# An antibody Fv against a bacterial ABM domain-containing protein

The target was a bacterial ABM domain-containing protein, possibly represented here by a single domain. The site addressed by the antibody was mostly helical, with a strand and a loop also contributing.

Target sequence: MIIVIVKAKIKNNKHEELRKIANILQYEYAVNENGCEQYESFIDGDTFITIERWSSQESLDLHLEAEHLKVYVPKLRECVVDETFDVQFIKSDDVSFVKI

Starting Fv: VH: DVQLQESGPSLVKPSQTLSLTCSVTGDSVLSGFWSWIRKFPGNRLEYMGYVIFTGRARYNPSLKSRISITRDTSKNQYYLDLNSVTTEDTATYYCANTIRGYWGQGTLVTVSA VL: DIVLTQSPATLSVTPGNSVSLSCRASQSVDIFLHWYQQKSHESPRLLIKFATELASGIPSRFSGSGSGTDFTLSINSVETEDFGMYFCQQDYGTRWTFGGGTKLEIK

A model of the two together, with the target as the first chain:
Amino acid sequence: MIIVIVKAKIKNNKHEELRKIANILQYEYAVNENGCEQYESFIDGDTFITIERWSSQESLDLHLEAEHLKVYVPKLRECVVDETFDVQFIKSDDVSFVKI
Amino acid sequence: DVQLQESGPSLVKPSQTLSLTCSVTGDSVLSGFWSWIRKFPGNRLEYMGYVIFTGRARYNPSLKSRISITRDTSKNQYYLDLNSVTTEDTATYYCANTIRGYWGQGTLVTVSA
Amino acid sequence: DIVLTQSPATLSVTPGNSVSLSCRASQSVDIFLHWYQQKSHESPRLLIKFATELASGIPSRFSGSGSGTDFTLSINSVETEDFGMYFCQQDYGTRWTFGGGTKLEIK
């Protein structure tokens, strides 16, 4: 299981456009991708964050090669400072859920 | 600005392995598709393959038994190895990120005894 | 594999006239068809991305149309700097290919 955390700083006046693109990726594409167990994006002030969970390295690699990423990732880069994302990859054996 | 620069030998003997390096500055090989393309005499272009930062590579079927594309994310470089070359592999070799429209200047590799 | 067939192989034109270059795919590539120009001794230059989008810094006399299998690059009022090779390229899926090219030359 691969957990991916993406962070970026949003350019001035790009929050609305970034939210639109991020919503397309989350609600129109990720919900239908094989092996996508979680895909959620957030904006906190000028910080863009995506939290992802993929069932396998194969499912993550297929996601990274997906047609919609060829279209939308370049558009997302244009909304962030230096066209740069900070990405963290975490390999994990399991995940559990509890309500507190 | 993004720059790609090919480096490696300009002359390789038949049956040897052609090895090239692409050095990337101004962007990271951590995202996107990092490709090798070659131009033959007569102006024909061939897409040889690409690698993504996870090490996943995809190759032109005509080359798949001879080709390897790899990357070193710590050096911000990616590589071409083409085994068992013949004179038909004589071409100008380019490293590129075609989705973003970035190309190296190209390097002529001649395969000759 | 997806074969891209470009026509004509060579196109002779007088500067100032307009031309259209064809690229036909053996199966659908949706919008994932791009156009490049390559002049002698230069690297390929991206002209059109995703069939219709003009790349940054490219003159507006270039335009692209089509989707699926049939694509056209149009050059309105050809200039002397436009002579050279033109290639279509598809990046649909994981097996990416170039067309055979069209040579644009002075008539």
């Amino acid at each position: 299981m691969i957990i991916v955390i993406v962070k970026a700083k949003i350019k001035n006046n790009k929050h609305e456009e970034l939210r639109k693109i991020a919503n397309i990726l989350q609600y129109e594409y990720a919900v239908n991708e094989n092996g996508c167990e979680q895909y959620e994006s957030f904006i906190d002030g000028d910080t863009f964050i995506t939290i992802e969970r993929w069932s396998s390295q194969e499912s993550l690699d297929l996601h990274l090669e997906a047609e919609h990423l060829k279209v939308y990732v370049p558009k997302l880069r244009e909304c962030v400072v230096d066209e740069t994302f900070d990405v963290q990859f975490i390999k994990s054996d399991d995940v559990s859920f509890v309500k507190i | 600005d993004v720059q790609l620069q090919e480096s490696g030998p300009s002359l390789v003997k038949p049956s040897q392995t052609l090895s090239l390096t692409c050095s990337v500055t101004g962007d990271s090989v951590l995202s996107g598709f990092w490709s090798w393309i070659r131009k033959f005499p007569g102006n024909r272009l061939e897409y040889m393959g690409y690698v993504i930062f996870t090490g996943r590579a995809r190759y032109n079927p005509s080359l798949k038994s001879r080709i390897s594309i790899t990357r070193d994310t710590s050096k911000n470089q990616y590589y071409l190895d083409l085994n068992s070359v013949t004179t038909e592999d004589t071409a100008t070799y380019y490293c590129a990120n075609t989705i973003r429209g970035y190309w190296g200047q190209g390097t002529l590799v001649t395969v000759s005894a | 594999d997806i074969v891209l067939t470009q026509s004509p192989a060579t196109l002779s034109v007088t500067p100032g006239n307009s031309v259209s270059l064809s690229c036909r795919a053996s199966q659908s590539v949706d919008i994932f068809l791009h156009w490049y120009q390559q002049k002698s001794h230069e690297s390929p230059r991206l002209l059109i991305k995703f069939a219709t989008e003009l790349a940054s810094g490219i003159p507006s006399r270039f335009s692209g149309s089509g989707s699926g299998t049939d694509f056209t690059l149009s050059i309105n009022s050809v200039e002397t700097e436009d002579f050279g090779m033109y290639f279509c390229q598809q990046d649909y899926g994981t097996r990416w290919t170039f067309g055979g090219g069209t040579k644009l030359e002075i008539k």

All structures and binding outcomes here were computed, and none came from an assay. Numbering is sequential along each chain, with VH and VL marking the antibody's heavy and light variable domains.

In the starting model, CDR-H2 faced the target's acidic E58, D61 and E65 and its hydrophobic L64 and F89. CDR-H1 reached target R77, CDR-H3 met K70 and E83, and the VL loops covered E67, K70 and V71. Each design was built on the current lead, the best design so far, and compared with it.

## Charged residues across the site

VH R56D, in CDR-H2, ranked far worse than the starting design. The arginine had formed salt bridges with target E58, D61 and E65, and the mutant could not be placed reliably on the target. Aspartate probably turned attraction to this acidic patch into repulsion.

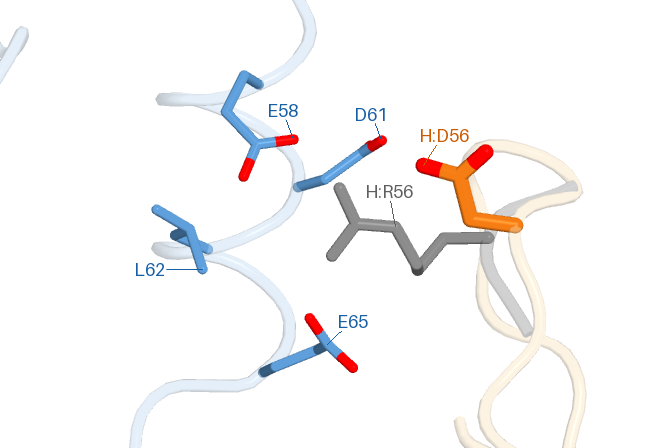
VH R56D laid onto the earlier pose near target E58, D61 and E65, with the old side chain gray, the new one orange and target residues blue. Only one of the repeated predictions is pictured each time, with dashes for its possible hydrogen bonds; the text counts only contacts that most of the models share.

VH D27Q, in CDR-H1, scored level with the current lead and was not kept. A salt bridge with target R77 gave way to a glancing contact, and VH Y50 stopped packing against target E65. The bridge seemed to contribute little, as often happens when water competes for the charges.

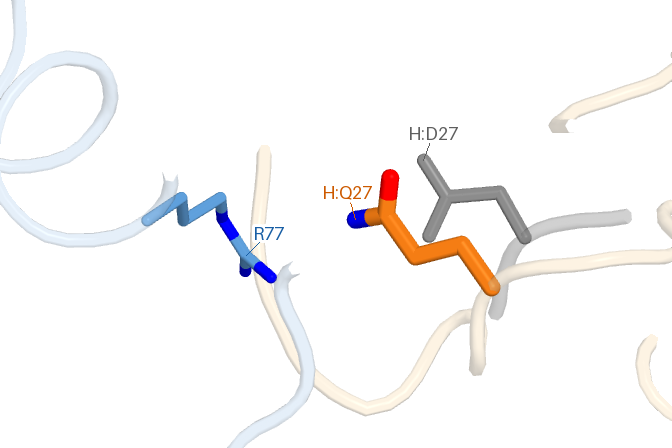
VH D27Q beside target R77.

For VL Y92D, in CDR-L3, the predicted effect was strongly negative. The tyrosine had rested against target E67, whereas the mutant yielded no dependable binding geometry. Removing the ring and putting a carboxylate beside a glutamate could both have hurt.

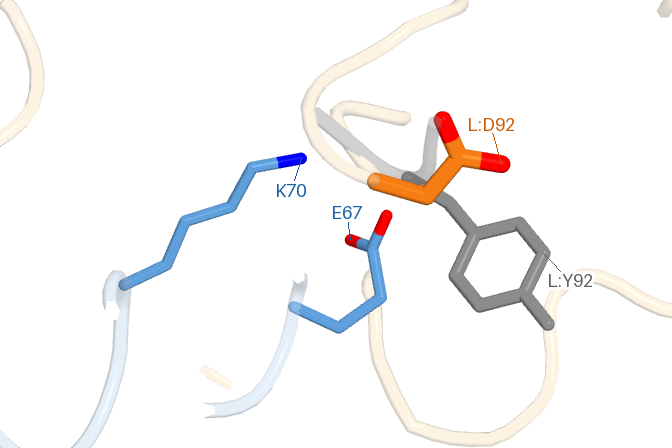
VL Y92D laid onto the earlier pose near target E67 and K70.

## The surface around target K70

VH F33Y, in CDR-H1, was expected to be a weaker binder. The ring still lay against target E65 and K70, and its new hydroxyl hydrogen-bonded to the backbone of target L64, but VH Y50 lost its packing on E65. The added bond may not have repaid that disturbance or the cost of stripping water from the hydroxyl.

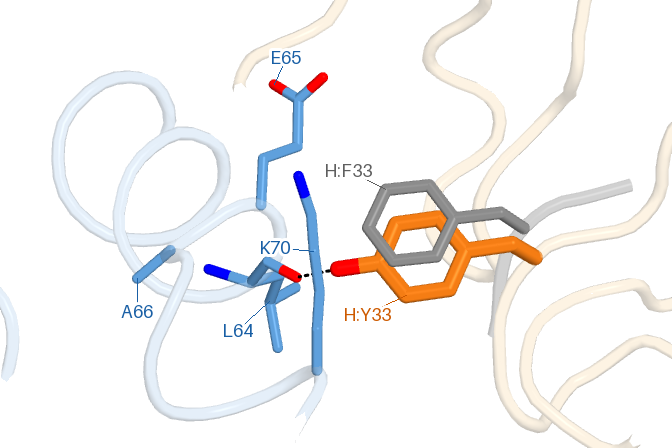
VH F33Y among target L64, E65 and K70.

With VH I99Y, in CDR-H3, the ranking was essentially unchanged, so isoleucine stayed. Tyrosine preserved the contact with target K70 and extended to V73 and P74. Covering more surface was not enough to improve the prediction.

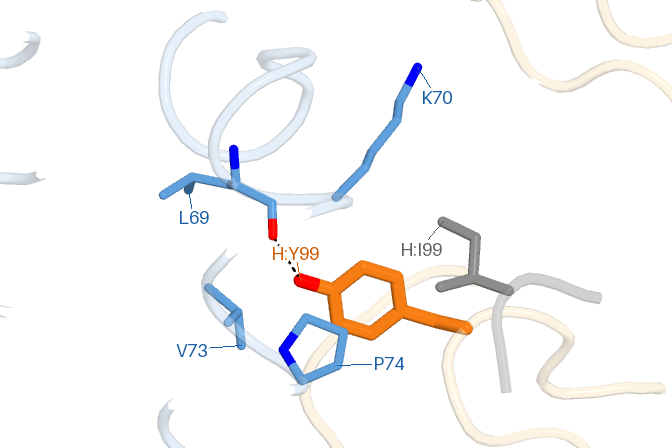
VH I99Y beside target K70, V73 and P74.

## CDR-H2 between acidic and hydrophobic patches

VH T54I brought a large predicted loss. The threonine had hydrogen-bonded to target D61, and the mutant complex could not be modelled with confidence. Isoleucine keeps threonine's branching but lacks its hydroxyl, which suggested that the polar group mattered.

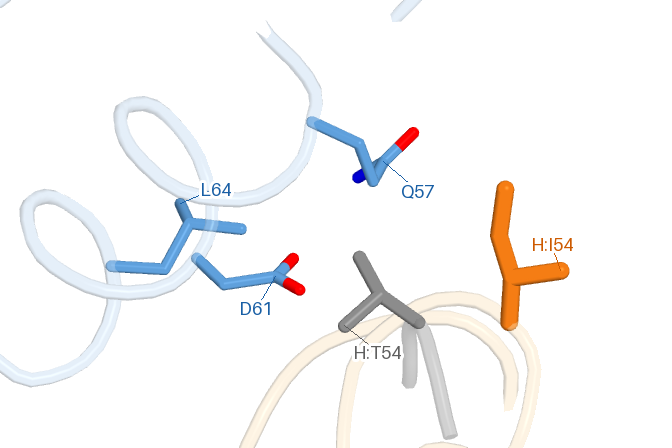
VH T54I near target Q57, D61 and L64.

VH R58Q/VL I31W scored far below the current lead. VH R58 had packed against target E65 and formed a salt bridge with it, while VL I31, in CDR-L1, had only grazed target V71. No reliable pose emerged. The lost charge, the bulky tryptophan or both could have been responsible.

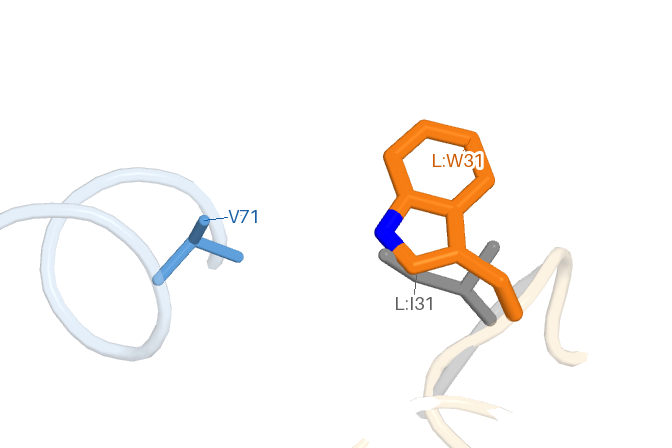
VL I31W laid onto the earlier pose near target V71.

VH T54L ranked far worse than the current lead. Like isoleucine, leucine could not hydrogen-bond to target D61 and left the pose uncertain. Two differently shaped hydrophobic residues had now fared alike, pointing to a need for threonine's hydroxyl, its small size or both.

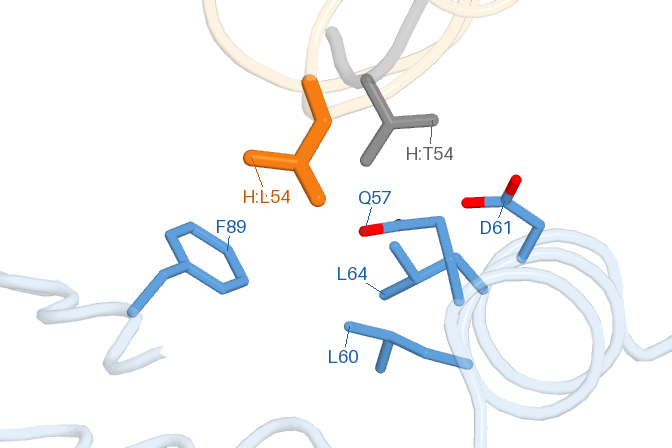
VH T54L near target L60, D61, L64 and F89.

VH F53L gave a predicted gain and became the current lead. Leucine sat against target L64 and F89, just as phenylalanine had, so the contacts alone did not explain the gain. A smaller, more flexible hydrophobic side chain may have fitted this patch more comfortably.

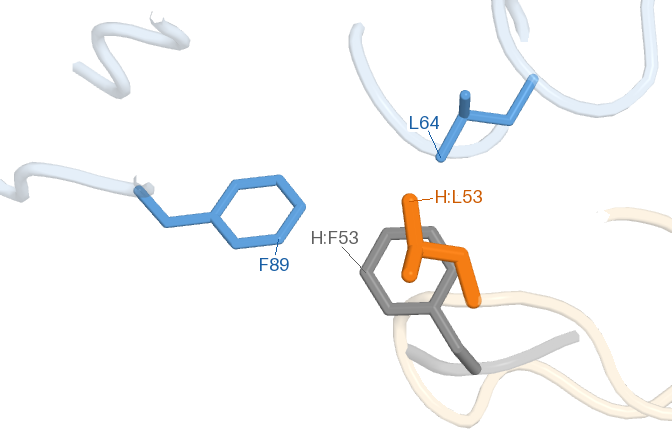
VH F53L against target L64 and F89.

## The neighborhood of target R77

VH S31N, in CDR-H1, made no appreciable difference to the ranking and was set aside. Asparagine kept serine's hydrogen bond to target R77 and added packing against it, while VH D27 lost its salt bridge to the same arginine. These changes may have offset each other, or each may have been minor.

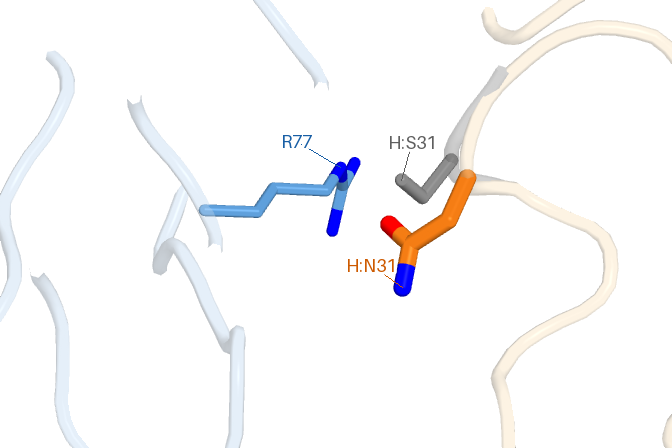
VH S31N beside target R77.

VH R100Y, in CDR-H3, was expected to be a stronger binder and joined VH F53L in the current lead. The arginine had formed a salt bridge with target E83 but also pressed against the positively charged target R77. Tyrosine instead packed against target P74 and R77. Relief of charge repulsion, together with the ring's packing, probably outweighed the loss of both the E83 bridge and the bridge from VH D27 to R77.

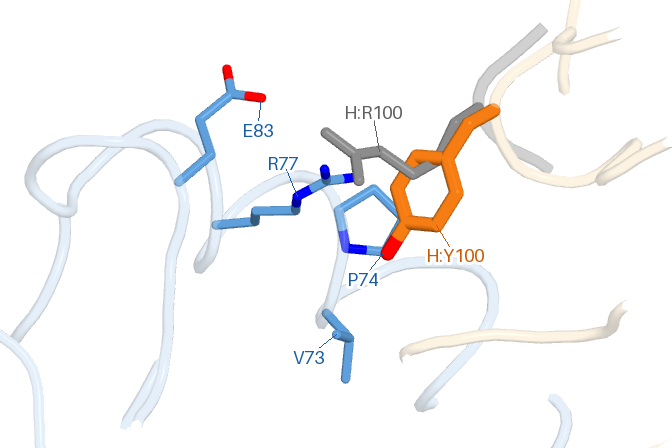
VH R100Y among target P74, R77 and E83.

## The partners of target E65

The predicted effect of VH R56N/VL T94P was strongly negative. In the current lead, VH R56 had formed salt bridges with target E58 and E65 and leaned on D61, whereas asparagine offered only a hydrogen bond to D61. In CDR-L3, proline gave up threonine's contact with target E65. Packing also shifted elsewhere, with VL F32 leaving target K70. The result fitted the apparent need for positive charge at VH position 56, although the proline could have shared the blame.

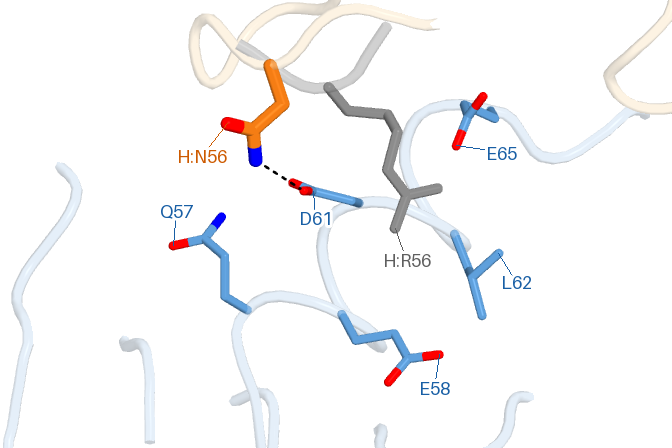
VH R56N near target E58, D61 and E65.

VH Y50N, in CDR-H2, scored below the current lead. Tyrosine had both packed against target E65 and hydrogen-bonded to it, but asparagine made no lasting target contact. It was probably too short, and new packing of VH I52 against E65 did not make up the difference.

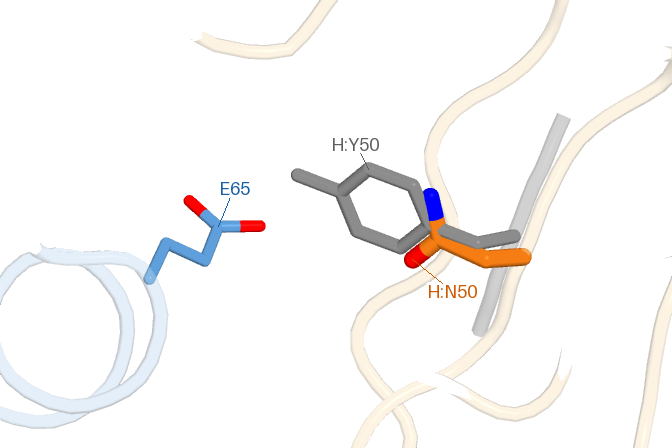
VH Y50N beside target E65.

## CDR-H1 and positions outside the contact surface

VH S31N/VL D30K ranked about even with the current lead and was not carried forward. Asparagine packed against target R77, which serine had only brushed in this lead. VH D27 regained its bridge to R77, and VH L53 and T54 picked up contacts with target L64. Neither aspartate nor lysine at VL position 30, in CDR-L1, engaged the target consistently.

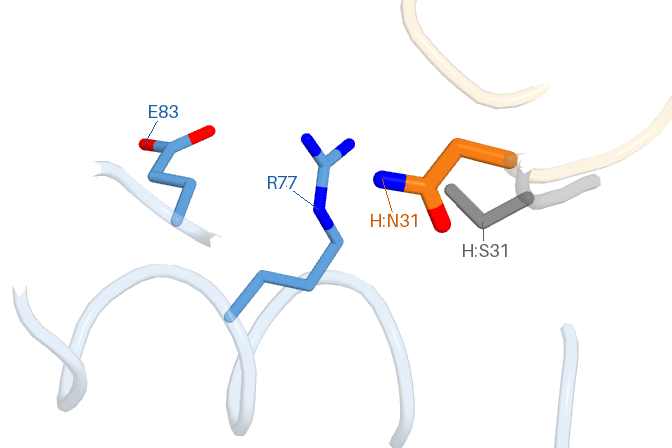
VH S31N near target R77 and E83.

VH S31N/A57T scored above the current lead and replaced it. Asparagine again lay against target R77, the VH D27 bridge returned, and VH I52 and L53 gained packing against target E65 and L64, respectively. VH position 57, in CDR-H2, had no stable target contact before or after. Since the earlier designs containing S31N had been neutral, threonine may have helped indirectly by shaping the loop. However, A57T was never tried alone, so the gain belonged to the pair.

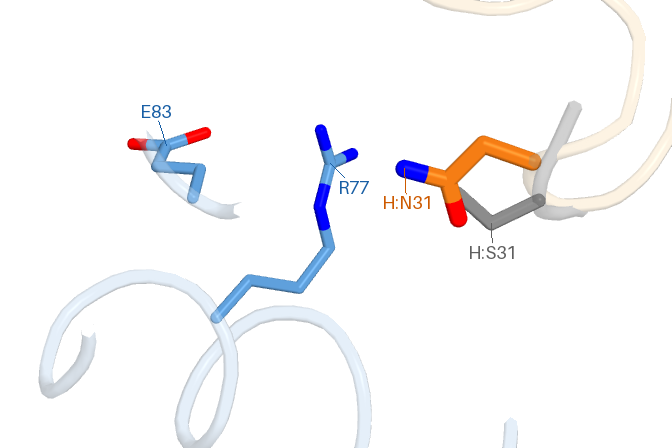
VH S31N, from the S31N/A57T design, near target R77 and E83.

VH N31Y produced a predicted loss, and asparagine stayed. Tyrosine left target R77 to pack against target L64, L69 and V73 and hydrogen-bond to the L64 backbone, while VH Y102 gained a hydrogen bond to R77. Meanwhile, VH I52, L53 and T54 lost packing against target E65, L64 and L60, respectively. The large ring appeared to make its contacts at the expense of CDR-H2.

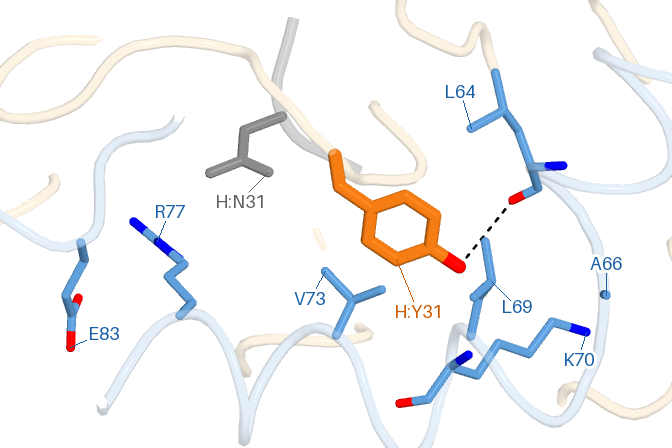
VH N31Y among target L64, L69, V73 and R77.

## The whole interface

The best design overall carried VH S31N/F53L/A57T/R100Y with VL unchanged. It ranked far better than the starting Fv, and its interface was predicted with confidence.

Final Fv: VH: DVQLQESGPSLVKPSQTLSLTCSVTGDSVLNGFWSWIRKFPGNRLEYMGYVILTGRTRYNPSLKSRISITRDTSKNQYYLDLNSVTTEDTATYYCANTIYGYWGQGTLVTVSA VL: DIVLTQSPATLSVTPGNSVSLSCRASQSVDIFLHWYQQKSHESPRLLIKFATELASGIPSRFSGSGSGTDFTLSINSVETEDFGMYFCQQDYGTRWTFGGGTKLEIK

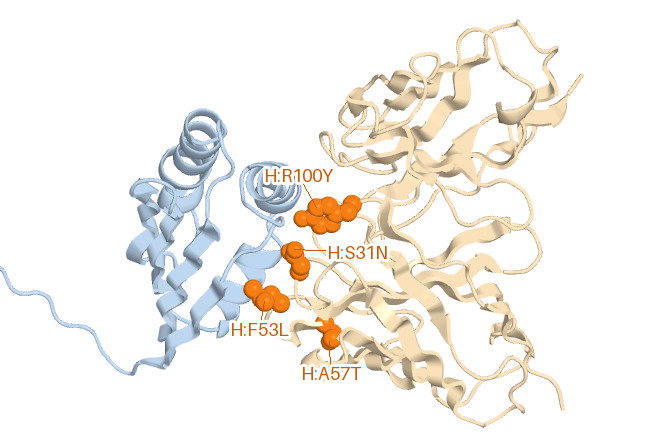
The final complex, with the target pale blue, the antibody pale orange and the side chains of VH S31N/F53L/A57T/R100Y as orange spheres.

The predictions favored positive charge and hydrogen-bond donors facing target E58, D61 and E65. That meant arginine at VH 56, a small hydroxyl-bearing threonine at VH 54 and the long reach of tyrosine at VH 50. Arginine at VH 58 probably belonged to this set, although it was never changed alone. Against target L64 and F89, leucine at VH 53 was preferred to phenylalanine.

Elsewhere the models favored aromatic packing: VH F33 against target E65 and K70, VL Y92 against target E67, and an uncharged VH Y100 against target P74 and R77. Asparagine at VH 31 was favored when paired with threonine at VH 57.

The predictions argued against acidic side chains facing the target's acidic residues, larger hydrophobic residues at VH 54, and tyrosine at VH 31 or 33, where new contacts came with lost CDR-H2 packing.